# Mutations in a nanobody designed against a Desulfobacter postgatei nucleotidyltransferase domain-containing protein

Target sequence: MAEIPNTILKSVKDYILLLNQNGLMISKAFLFGSYAKGNFSDLSDIDLSLVSSQFEGIRFNDRNRIRKYKFQVNSDIEPMPFREEDFTQEDPFVREILETGFRII

Starting nanobody (VHH) sequence: EVQLVESGGGLVQAGGSLRLSCAASGSVSSVFGIGWYRQAPGKQRVVVASIHLYIGEMYSNSVKGRFTISRDNAKNTVYLQMNSLKPEDTAVYYCWLSDDSLNDYWGQGTQVTVSS

The site on the target, a nucleotidyltransferase domain-containing protein, comprises a helix bearing K13, I16, L17 and N20, a loop bearing G23 and M25, and the C-terminal strand from F102 to I105. In the starting nanobody, CDR2 residues H52, Y54, I55 and M58 spread across this surface. F32 in CDR1 lies against the strand, CDR3 meets target R103, and framework residues reach the loop and helix.

All structures and outcomes described here are computed predictions, and none has been measured. Numbering is sequential along each chain and follows no antibody scheme. Mutations are always in the nanobody, and each mutant is compared with its parent, the best design up to that point.

1. S98R is predicted to leave binding about the same, and the parent is kept. S98 in CDR3 hydrogen-bonds to target R103, whereas arginine puts a like charge beside it. Binder D99 also loses its backbone hydrogen bond to that residue, and binder L102 no longer rests on target F30. The contacts do not explain why these losses cost so little.

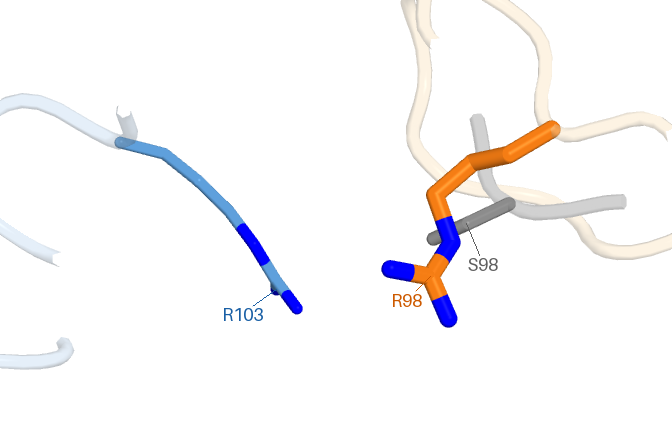
S98R beside target R103, with the old side chain in gray, the new one in orange and the target in blue. The close-ups each come from a single predicted structure, whose polar contacts are dashed; the text counts only contacts that most of the models share.

2. Y54K/I55V/Y59W/L102M is predicted to bind much more weakly. In the parent, Y54 and I55 cover a largely nonpolar surface, the Y59 backbone hydrogen-bonds to target N20, and L102 touches target F30 and R103. The mutant cannot be placed reliably. A lysine facing target F102 and I104 is a plausible liability, but no mutation is tested separately here.

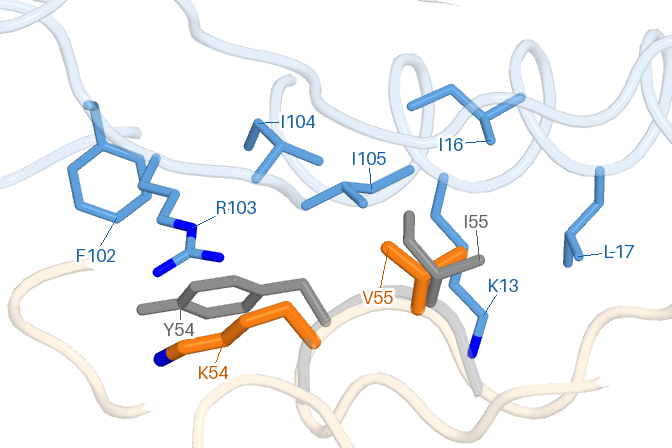
I55V and Y54K overlaid on the parent's pose, with target K13, I16, L17 and F102 to I105.

3. F32Y is predicted to be severely damaging. F32 in CDR1 lies against target R103, I104 and I105, and with tyrosine there the binding geometry becomes uncertain. The only addition is a hydroxyl, which suggests that extra length or polarity at the ring tip fits poorly.

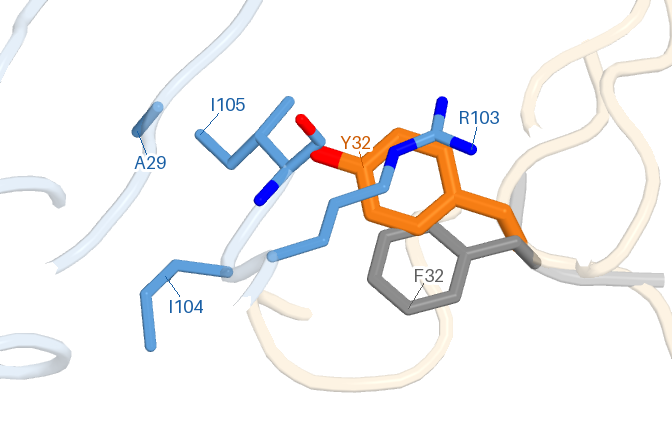
F32Y overlaid on the parent's pose, with target A29, R103, I104 and I105.

4. Weaker binding is predicted for D104M. Binder D104, in CDR3, only grazes target K28, and the mutant has no dependable pose. So slight a contact explains little, although a negative charge may be useful near the target's basic side chains.

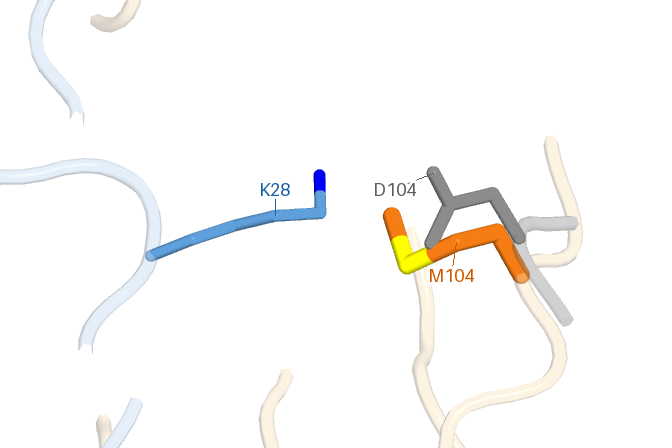
D104M overlaid on the parent's pose, near target K28.

5. S98V is predicted to bind more tightly and becomes the parent. Valine packs against target R103 in place of the serine's hydrogen bond. Binder D104 gains a salt bridge to that arginine and framework V47 reaches target S27, while the D99 backbone bond to target R103 and the L102 contact with target F30 disappear. Nonpolar packing combined with charge pairing may suit the arginine better than the earlier hydrogen bonds.

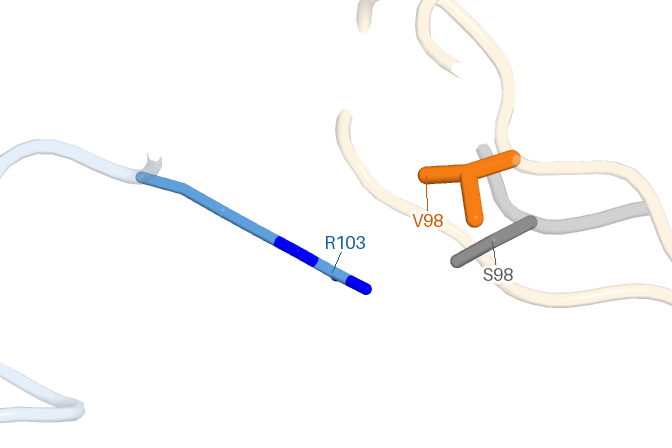
S98V beside target R103.

6. D104W, made on the new parent, is predicted to be highly damaging. Binder D104 now forms the salt bridge with target R103, which a neutral indole cannot supply. The mutant's placement is unresolved, but lost charge and added bulk are both likely contributors.

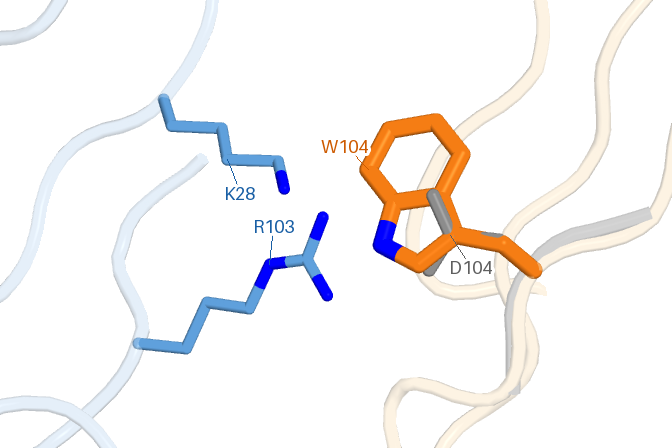
D104W overlaid on the parent's pose, with target K28 and R103.

7. L102Y is predicted to be tolerated, with no clear gain, and is not carried forward. Both leucine and tyrosine at this CDR3 position lean on target R103, so the contact appears undemanding about side-chain shape.

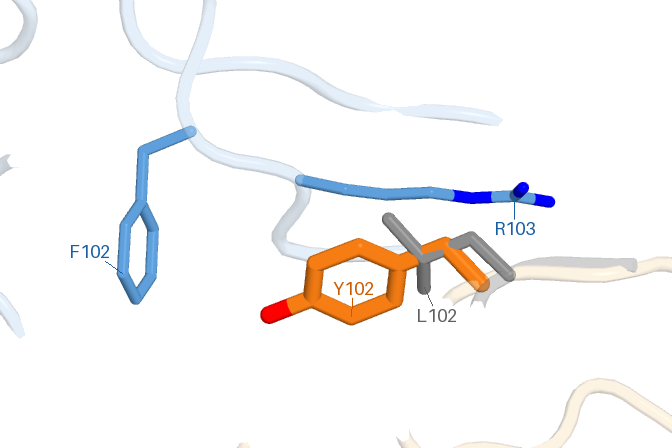
Binder L102Y with target F102 and R103.

8. Predicted binding is essentially unchanged by S50A, and the parent keeps its serine. Either side chain at this CDR2 position only brushes target M25, suggesting that the hydroxyl contributes little to the interface.

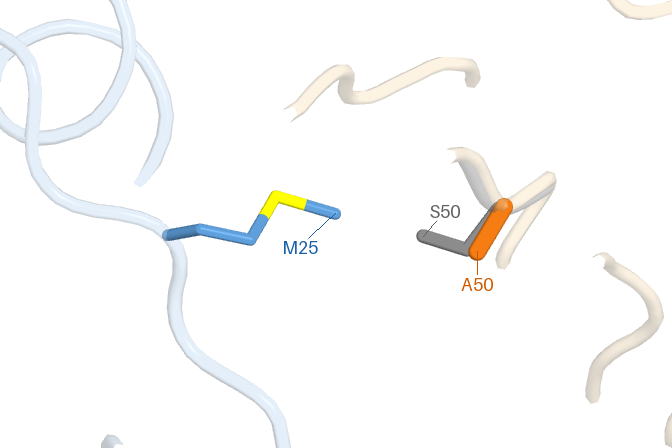
S50A near target M25.

9. M58N is predicted to bind far more weakly. In the parent, M58 of CDR2 sits among target I16, N20, M25 and I105. No reliable pose emerges for the mutant, but the shorter, polar asparagine is probably a poor filler for this mostly hydrophobic space.

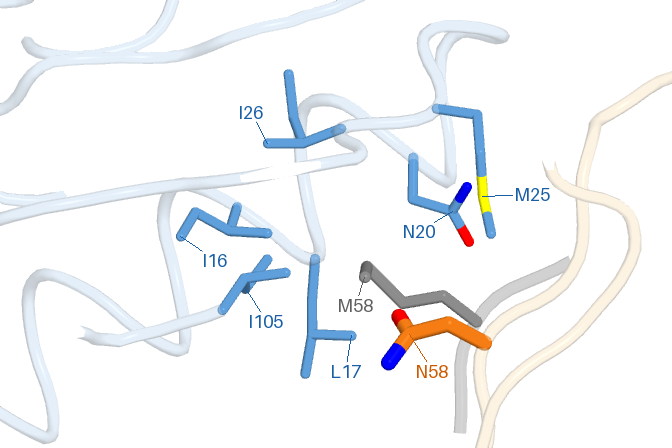
M58N overlaid on the parent's pose, with target I16, L17, N20, M25, I26 and I105.

10. F32Y, now in the S98V background, is again predicted to be severely damaging. This time the contacts can be read: tyrosine stays against target R103 but gives up the phenylalanine's packing with target I104 and I105. This supports the inference that the hydroxyl is hard to accommodate at the end of the strand.

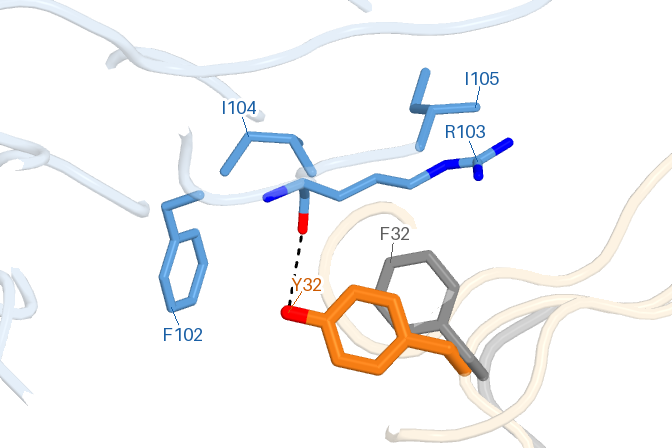
F32Y with target F102, R103, I104 and I105.

11. With F32W, the nanobody is predicted to bind more weakly. Tryptophan merely skims target F102, R103 and I104, where phenylalanine lay closely along the strand, and binder Y54 loses contact with target I104. The larger ring seems to fit badly enough to disturb a neighbouring loop.

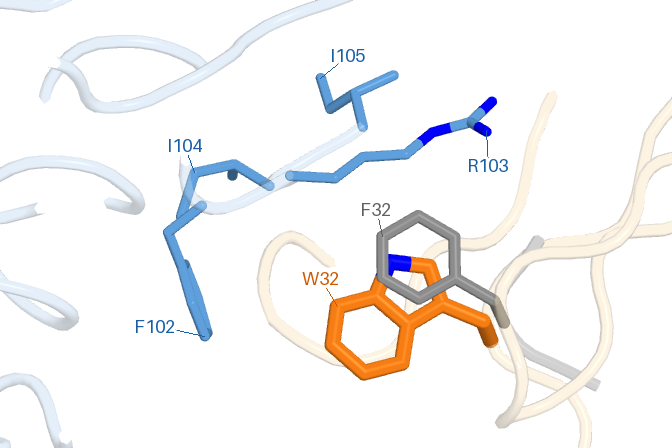
F32W with target F102, R103, I104 and I105.

12. Much weaker binding is predicted for Y54H. The parent's tyrosine, in CDR2, covers target L9, F102 and I104, all of them hydrophobic. The mutant cannot be positioned with confidence, but a smaller and more polar ring would be expected to match this patch less well.

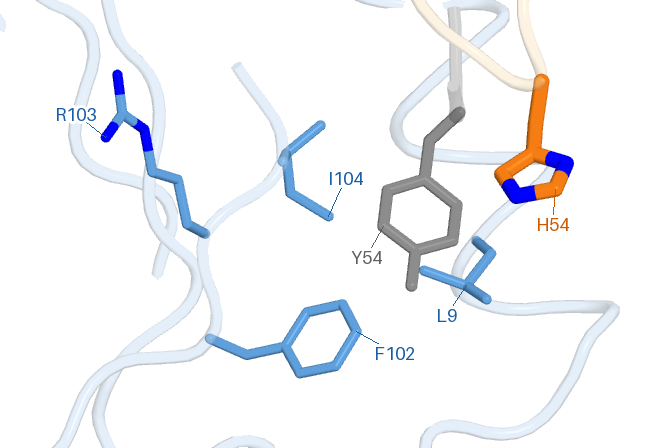
Y54H overlaid on the parent's pose, with target L9, F102, R103 and I104.

13. I55D is predicted to be very damaging. Binder I55 bridges the target's helix (K13, I16, L17) and strand (I104, I105), and the aspartate mutant has no trustworthy pose. Stripping water from a carboxylate among these nonpolar groups probably costs more than any attraction to target K13 could repay.

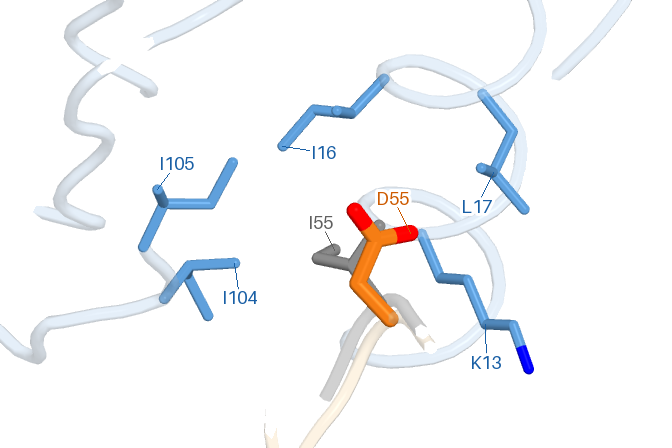
I55D overlaid on the parent's pose, with target K13, I16, L17, I104 and I105.

14. S50N/Y54I/V98W/D104Y is predicted to bind far more weakly. The mutations alter a marginal contact with target M25, remove the ring over target L9, F102 and I104, enlarge the side chain against target R103 and eliminate that arginine's salt-bridge partner. The resulting geometry is uncertain, and the loss cannot be assigned to any one change.

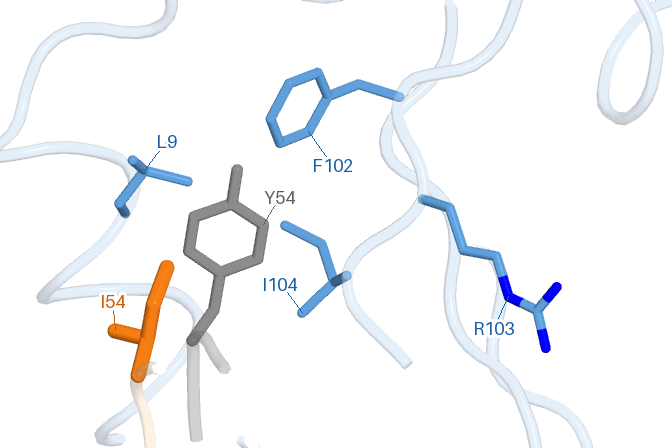
Y54I overlaid on the parent's pose, with target L9, F102, R103 and I104.

15. E57D is predicted to be damaging. It shortens a CDR2 side chain by one methylene while keeping the charge, and both residues make only glancing contact with target L17. The interface contacts do not account for this result.

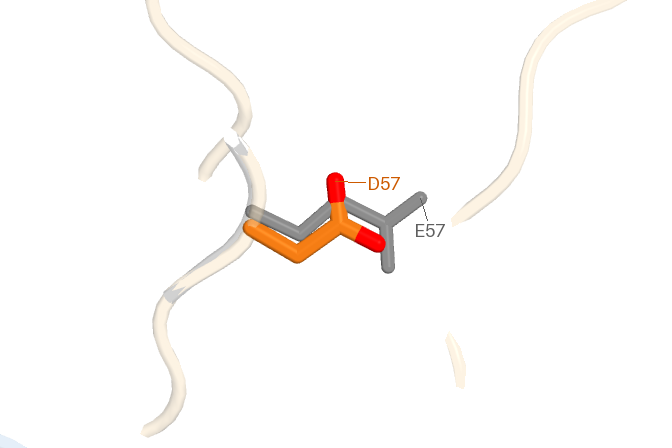
E57D, with no target residue close enough to be drawn.

16. F32L/Y54F/I55V/L102T is predicted to be advantageous, and all four mutations join S98V in the parent. Binder L32 keeps target R103 but releases I104 and I105. F54 stays on target F102 and I104, without the tyrosine's contact to L9. V55 holds target I16, L17 and I105 while giving up K13 and I104, and binder T102 rests on target R103 as leucine did. Each side chain is smaller, so the set may seat more comfortably, though none can be credited alone. I55V also occurs in mutant 2, which shows how little a combination reveals about a single member.

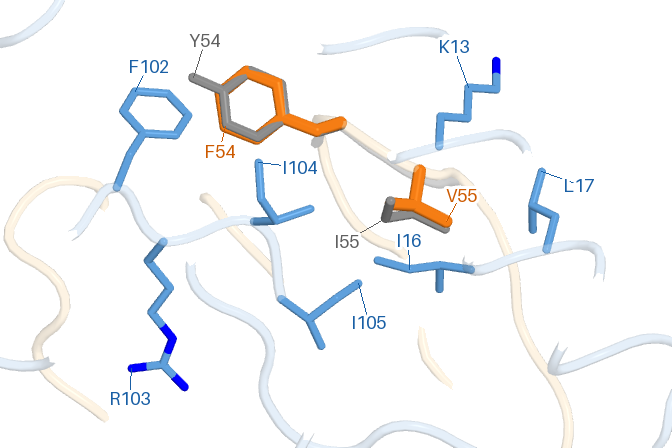
I55V and Y54F with target K13, I16, L17 and F102 to I105.

17. Tighter binding is predicted for M58L, which is carried forward. Leucine touches target I16, N20 and M25, just as methionine does in this parent, so a change of partners does not explain the gain. A branched, less flexible hydrophobic side chain may fill the same space at a lower cost in conformational freedom.

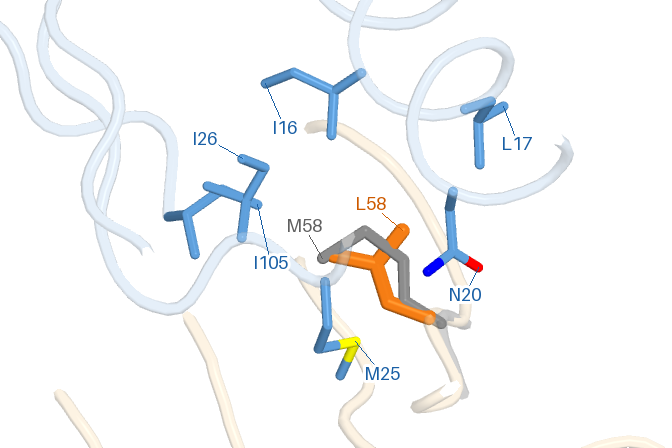
M58L with target I16, L17, N20, M25, I26 and I105.

18. V55L is predicted to bind much more weakly. Leucine retains the valine's contacts with target I16, L17 and I105 and adds K13, but binder F54 loses the contact it has with target L9 in the current parent. Size alone is an unlikely cause, because isoleucine serves here in earlier parents. The position may instead prefer the β-branched shape shared by valine and isoleucine.

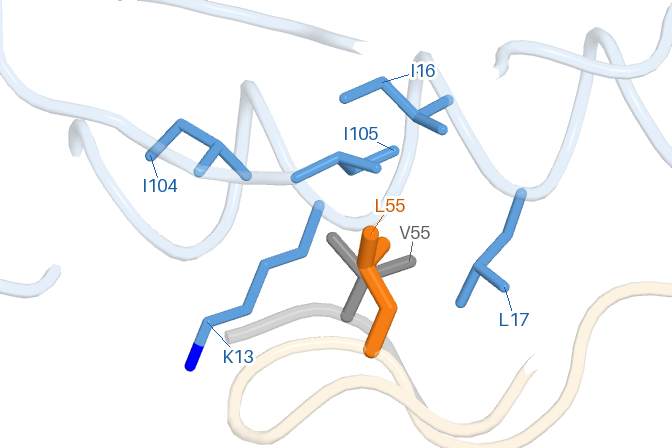
V55L with target K13, I16, L17, I104 and I105.

19. H52W is predicted to be damaging and is not retained. Histidine and tryptophan at this CDR2 position both lie against target I105, so the contacts offer no clear explanation. The indole may simply be too bulky for the space.

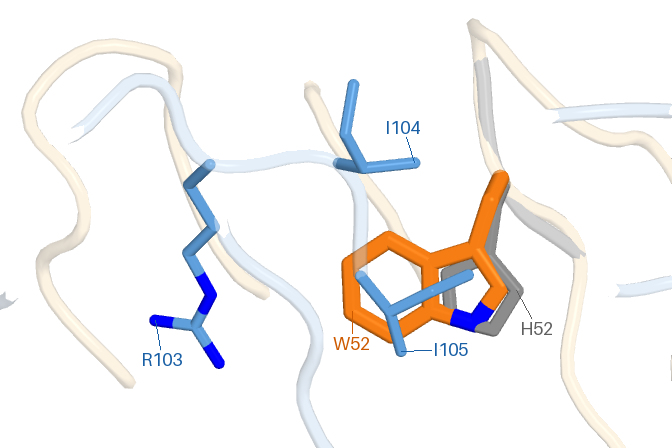
H52W with target R103, I104 and I105.

The best design overall is mutant 17, which carries F32L/Y54F/I55V/M58L/S98V/L102T. It is predicted to bind much more tightly than the starting nanobody, and its interface is modelled with confidence.

Final sequence: EVQLVESGGGLVQAGGSLRLSCAASGSVSSVLGIGWYRQAPGKQRVVVASIHLFVGELYSNSVKGRFTISRDNAKNTVYLQMNSLKPEDTAVYYCWLVDDSTNDYWGQGTQVTVSS

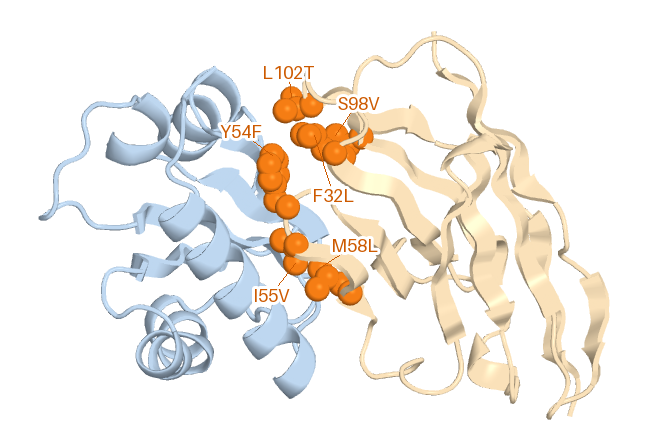
The final complex, with the target in pale blue, the nanobody in pale orange and side chains that differ from the start as orange spheres.

Against this target, the predictions favor a closely fitted hydrophobic CDR2. This means phenylalanine or tyrosine at binder position 54 over target L9, F102 and I104, a β-branched aliphatic residue at 55 against target I16, L17 and I105, and leucine at 58 against target I16, N20 and M25. Around this core, binder H52 touches target I105, the Y59 backbone and K64 hydrogen-bond to target N20, and framework V47, S60 and N61 cover the target from G23 to S27.

The other focus is target R103. Here the predictions favor compact side chains packed around the arginine, as binder L32, V98 and T102 are, with binder D104 supplying a salt bridge. Binder position 102 also accepts leucine or tyrosine, and position 50 accepts alanine.

The predictions argue against histidine at 54, polar or charged residues at 55 and 58, leucine at 55, rings larger than phenylalanine at 32, tryptophan at 52, shortening E57 and removing the acid at binder position 104. Matching shape and polarity appears to matter more than reaching additional target residues.